The surface this nanobody covered on the acetolactate synthase small subunit from Spirochaetia consisted of one face of a helix, the strand beside it, the loop joining them and part of the C-terminal tail. It mixed charged side chains with hydrophobic patches and exposed backbone.

Target sequence: MRTRSRKSNTLTSVNTRAGKENRYKQYAISLYVSNKPGVLIRIALVFARRGYNIDSLAVSSANDPSFSWMHIVASGDEGTLDQILRQLEKLVDVIKAEPHVYDNALERELALVKIRASLKERTQILEIAHALTCRIADVSETTITLELAGSPGKIDTLHAMVAEFDILEFIRTGKIMLPRGEEAGVGTAGGR

Starting nanobody: QVQLVESGGGLVQPGGSLRLSCAASGFTTSLGRMGWFRQDPGKEREFVAALSLLSGRTAYADSVKGRFTISRDNAKNTLYLQMNNPKPEDTAVYYCARTLFYSRDLRAEEFAYWGQGTQVTVSS

All structures and binding outcomes here were computed, and none was measured. Numbering runs sequentially along each chain, without an antibody scheme. A script chose the edits, all on the binder, and each variant was made from and compared with the best design so far, the incumbent.

The first variant was Leu31Ile + Leu54Phe. Leu31 in CDR1 rested against the target's Pro99, while Leu54 in CDR2 lay on the helix at Asp82, Leu85 and Arg86. The binder was now predicted to bind less readily. No reliable pose emerged. The helix may have lacked room for a ring, or isoleucine's branching may have fitted poorly.

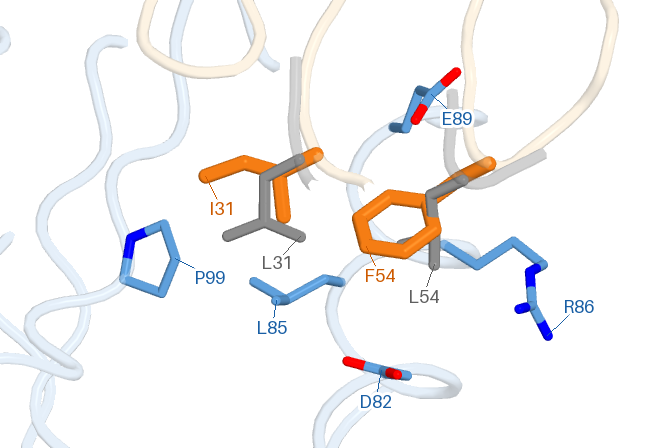
Leu31Ile and Leu54Phe near target Asp82, Leu85, Arg86, Glu89 and Pro99, with old side chains gray, new ones orange and target residues blue. Here and below, any dashes link polar atoms that lie close in one sampled model; the discussion ignores those that don't recur across predictions.

Next came Tyr102Gln + Glu109Tyr, both in CDR3. Tyr102 touched the target's Glu89 and Ala97 and made a backbone-to-backbone hydrogen bond with Ala97; Glu109 made one with Gly190. Predicted affinity went down. The complex could not be modelled with confidence. Losing the ring between helix and strand was a plausible cause, though Tyr109 could also have interfered.

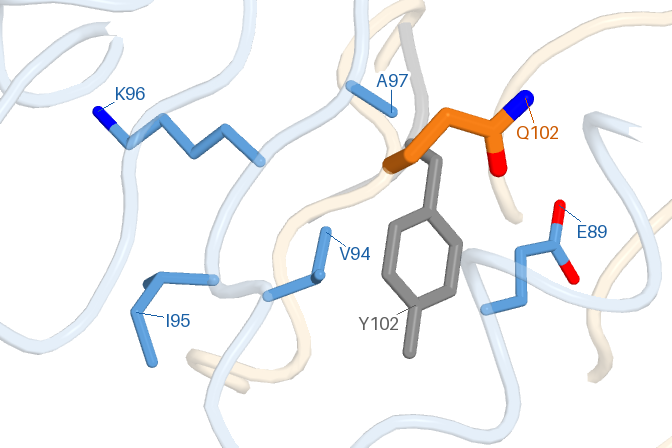
Tyr102Gln, laid onto the earlier pose, near target Glu89 and Val94 through Ala97.

Leu31Phe + Glu109Asp revisited the binder's contacts with target Pro99 and Gly190. Adding this pair was expected to tighten binding. Phe31 reached Leu85 and Ala97 as well as Pro99, while Asp109 only grazed Gly190. Wider coverage of that hydrophobic patch may have helped, although neither edit was tested alone. Both were carried forward.

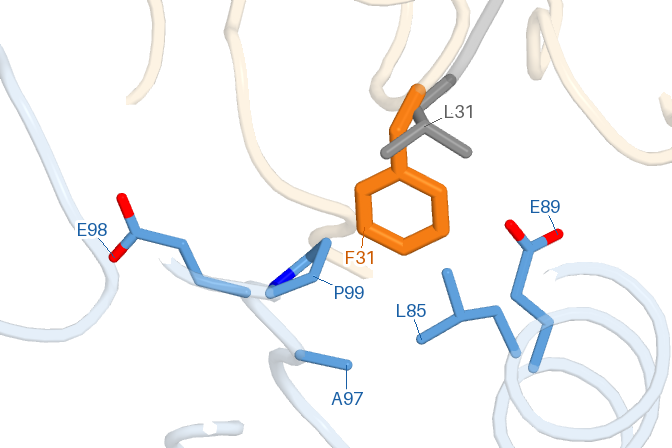
Leu31Phe beside target Leu85, Glu89, Ala97, Glu98 and Pro99.

Phe31Gln + Tyr102Phe altered the ring on the target's Leu85, Ala97 and Pro99 and the ring that lay against Glu89, whose backbone bonded to Ala97. All told, this variant was modelled to bind more strongly, and it became the incumbent. Gln31 kept Leu85 and Pro99. Phe102 kept the backbone bond and touched Glu89, Lys96 and Ala97. The binder's Phe101 gained contact with Ala97, while its Ser55 lost a hydrogen bond to Glu89. Removing the hydroxyl perhaps let CDR3 settle closer to the strand, but the credit belonged to the pair.

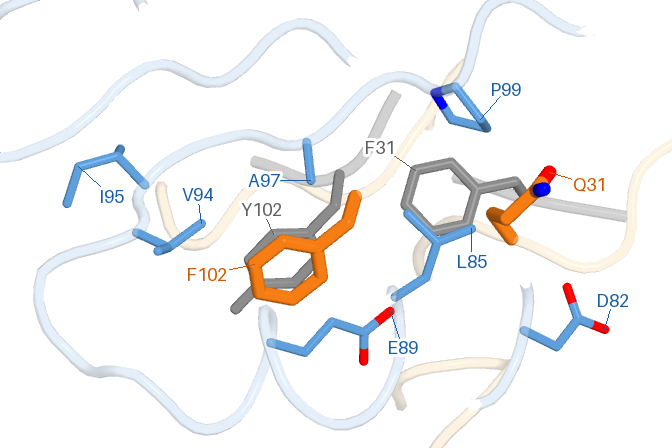
Phe31Gln and Tyr102Phe near target Leu85, Glu89, Ala97 and Pro99.

Leu54Asp replaced a leucine that lay across the target's Asp82, Leu85 and Glu89, with a backbone hydrogen bond to Arg86. With this edit, binding was predicted to be far poorer. The model found no convincing pose. Aspartate probably cost hydrophobic contact with Leu85 while putting a negative charge close to Asp82 and Glu89, which nearby Arg86 apparently could not offset.

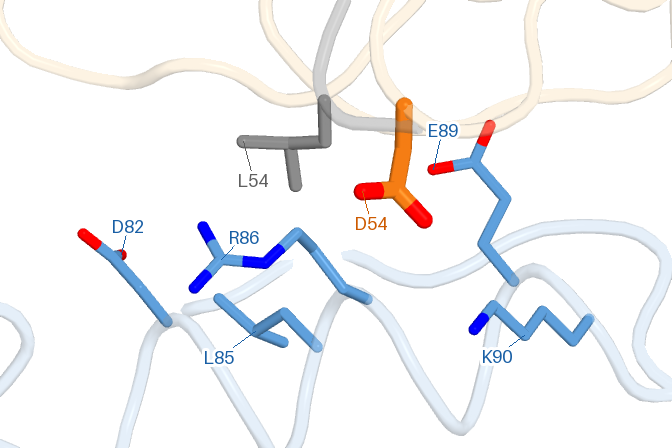
Leu54Asp facing target Asp82, Leu85, Arg86, Glu89 and Lys90.

Gln31Arg lengthened the side chain touching the target's Leu85 and Pro99 and gave it a charge. Against the incumbent, the computed outcome was a wash, and Gln31 stayed. Arg31 kept both contacts and formed a salt bridge with Asp82, but the binder's Ser30 lost its hydrogen bond to that same aspartate. One polar interaction seemed simply to have replaced another.

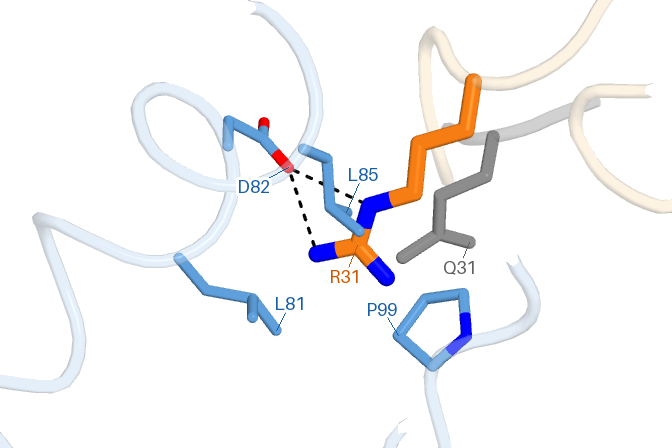
Gln31Arg near target Leu81, Asp82, Leu85 and Pro99.

Ser103Val changed a CDR3 serine that only brushed the target's Ile95 and Lys96. The binder was now predicted to bind more readily, and the edit was kept. Val103 sat against Lys96. Lysine has a long hydrocarbon stem beneath its charge, which probably offered valine a nonpolar surface. Valine's preference for extended backbone may also have suited this stretch alongside the target strand.

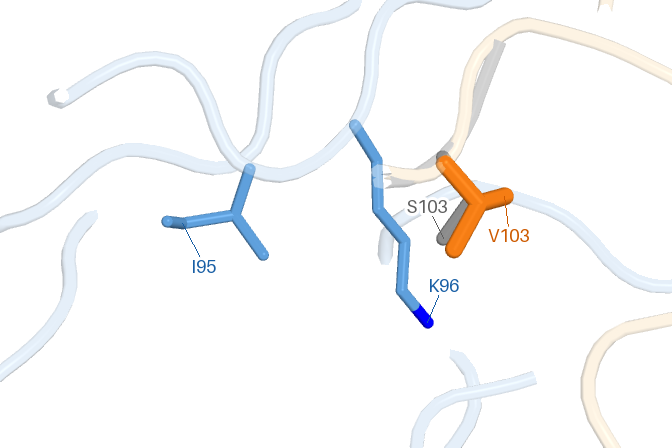
Ser103Val beside target Ile95 and Lys96.

Leu106Pro involved a CDR3 residue with no lasting target contact. Predicted affinity fell. Pro106 made no stable contact either, but other binder residues shifted: Leu54 lost its packing against Arg86, Phe101 traded Ala97 for Ala184, and Ser55 regained its bond to Glu89. Proline restricts the backbone, so it may have reshaped the loop and disturbed the fit from a distance.

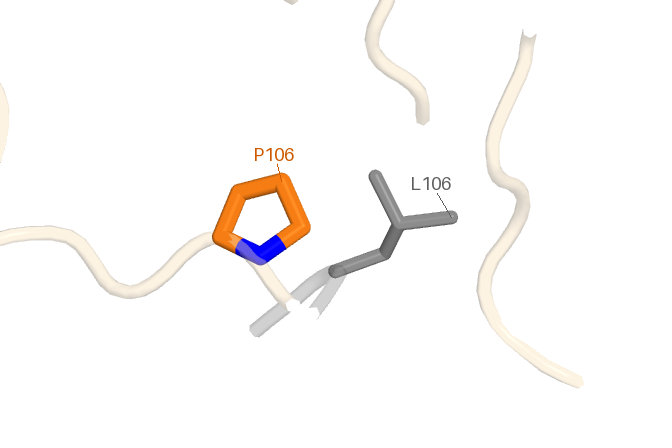
Leu106Pro, with no target residue close enough to be drawn.

Arg104Val + Glu110Leu removed two charges from CDR3. Arg104 hydrogen-bonded to the backbone of target Glu89, Leu91, Val92 and Val94, lay against Val92 and Ile95, and paired its own backbone with Ile95. Glu110 formed a salt bridge with Lys96. These edits were expected to make binding much weaker. No dependable pose remained. Neither hydrophobic replacement could supply those side-chain bonds, a likely explanation that left each edit's share unknown.

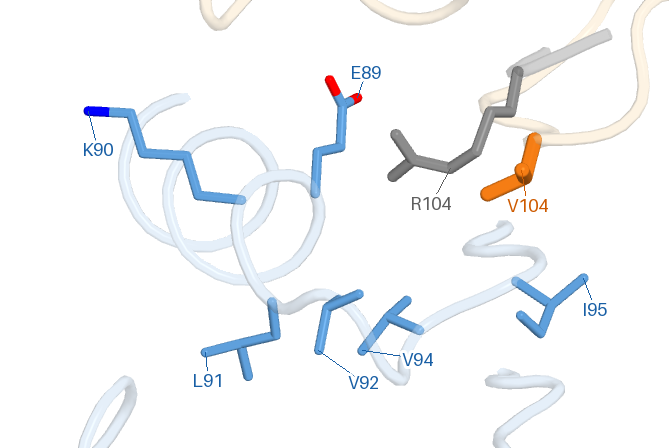
Arg104Val near target Glu89, Lys90, Leu91, Val92, Val94 and Ile95.

Phe101Met + Phe102Gly replaced neighboring rings. Phe101 touched the target strand at Lys96, Ala97 and Glu98 and the tail at Gly185 and Val186; Phe102 touched Glu89 and Ala97 and bonded to the latter's backbone. Overall, the variant was modelled to bind far more weakly. Its placement on the target was uncertain. The pair probably gave up too much buried surface, and glycine may have loosened the backbone pairing.

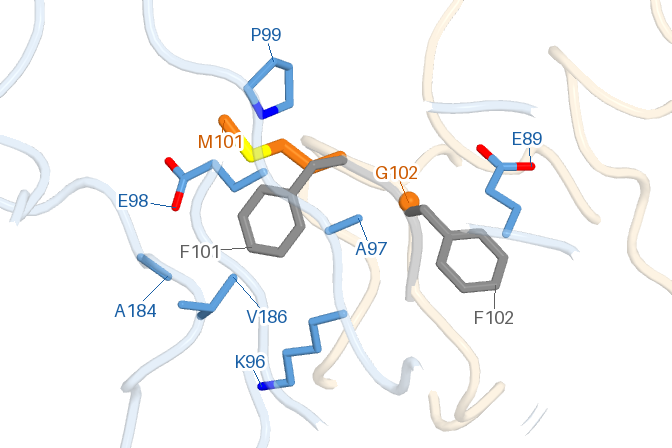
Phe101Met and Phe102Gly, laid onto the earlier pose, near target Glu89, Lys96 through Pro99, Ala184 and Val186.

Leu54Ala + Phe102Tyr shortened the leucine spanning target Asp82, Leu85, Arg86 and Glu89, and restored the hydroxyl to the ring on Glu89 and Ala97. Binding was predicted to be poorer. Ala54 retained only the backbone bond to Arg86, whereas Tyr102 matched phenylalanine's contacts. The binder's Ser55 bonded to Glu89 again, and its Ser30 let go of Asp82. Lost helix coverage was the most visible explanation, though the hydroxyl could have contributed.

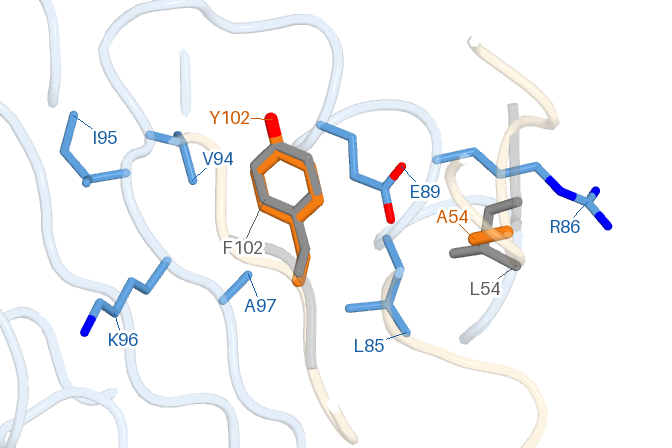
Leu54Ala and Phe102Tyr near target Leu85, Arg86, Glu89 and Val94 through Ala97.

Ser30Leu + Val103Thr changed the serine hydrogen-bonded to target Asp82 and the valine against Lys96. Relative to the incumbent, the computed result was a loss. Leu30 hardly reached Asp82, and Thr103 only skimmed Ile95 and Lys96, as serine had. Since threonine is shaped like valine, this hinted that nonpolar character mattered at 103, although the missing Ser30 bond confounded the comparison.

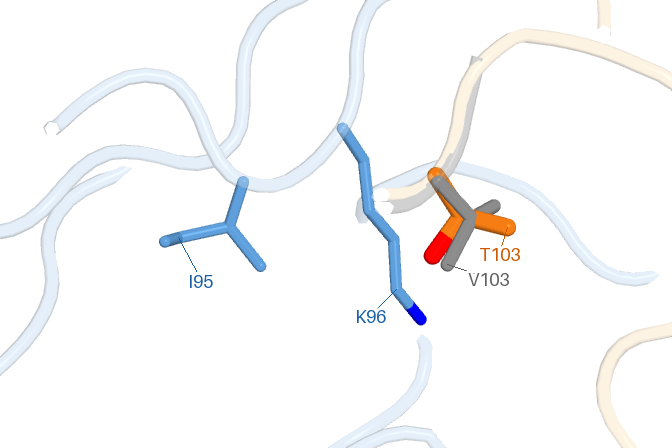
Val103Thr beside target Ile95 and Lys96.

Arg104Lys + Arg107Ser altered the arginine bonded to the target backbone between Glu89 and Val94, along with one that just brushed Gly190. The binder was now predicted to bind less readily. Lys104 kept its contact and backbone pairing with Ile95 but lost the other hydrogen bonds and the Val92 contact. Ser107 had no consistent partner, and the binder's Gln31 came off Leu85. Positive charge alone seemed insufficient at 104: arginine's broad guanidinium group can reach several carbonyls in a way lysine's amine cannot easily match. A contribution from Ser107 remained possible.

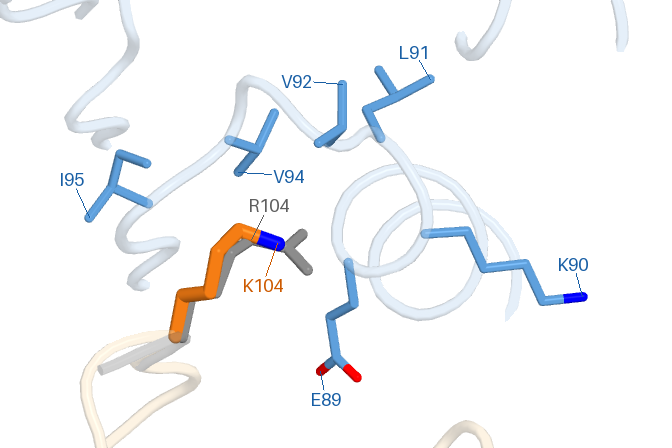
Arg104Lys near target Glu89, Lys90, Leu91, Val92, Val94 and Ile95.

Ser55Tyr + Phe102Leu changed a CDR2 serine in faint contact with target Arg86 and Glu89, plus the ring on Glu89 and Ala97. Predicted affinity dropped sharply. The modelling gave no trustworthy pose. Tyrosine might have crowded the helix, leucine might have been a poor substitute for a flat ring, or both.

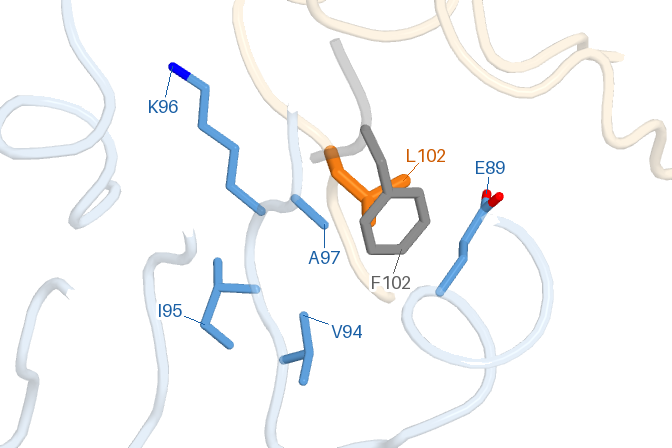
Phe102Leu near target Glu89 and Val94 through Ala97.

Leu54Met + Asp105Tyr replaced the leucine on target Asp82, Leu85, Arg86 and Glu89, and an aspartate at the fringe of Ile95. Adding these edits was expected to weaken binding greatly. Met54 kept the helix contacts except Glu89, and the binder's Ser30 lost its bond to Asp82. Yet Tyr105 now lay against Ile95, and Phe102 gained Lys96. The contacts did not explain so large a decline.

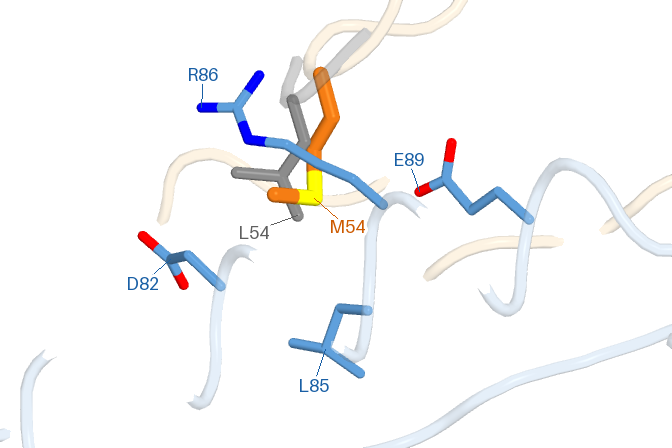
Leu54Met facing target Asp82, Leu85, Arg86 and Glu89.

The best design overall was the incumbent established by Ser103Val, which differed from the start by Leu31Gln + Tyr102Phe + Ser103Val + Glu109Asp. It was predicted to bind far better than the starting nanobody, with moderate confidence in the modelled interface.

Final nanobody: QVQLVESGGGLVQPGGSLRLSCAASGFTTSQGRMGWFRQDPGKEREFVAALSLLSGRTAYADSVKGRFTISRDNAKNTLYLQMNNPKPEDTAVYYCARTLFFVRDLRADEFAYWGQGTQVTVSS

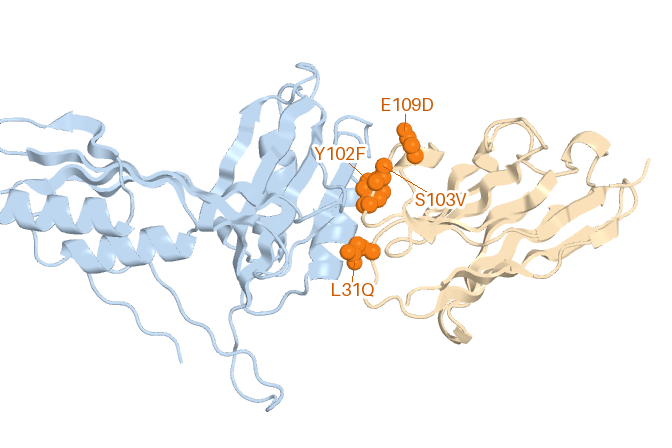
The whole final complex, with the target pale blue, the binder pale orange and side chains that differ from the start as orange spheres.

For this target, the predictions favored a CDR3 running along the strand, with binder positions 102 and 104 pairing their backbones with Ala97 and Ile95. The preferred side chains were phenylalanines at 101 and 102, a small nonpolar valine at 103 against Lys96, and arginine at 104 to engage the backbone where the helix ends. Glu110 supplied a salt bridge to Lys96. On the helix, the models favored Leu54 over Leu85 and its neighbors, flanked by small hydrogen-bonding serines: Ser30 to Asp82 and Ser52 to Glu89. Position 31 was more tolerant, with glutamine and arginine faring alike on Leu85 and Pro99.

The predictions argued most directly against an acid at 54 and proline at 106. They also disfavored every variant that replaced Leu54 or Arg104 or removed the ring at 102, though most of that evidence came from paired edits. An added salt bridge or extra contact did not by itself improve predicted binding.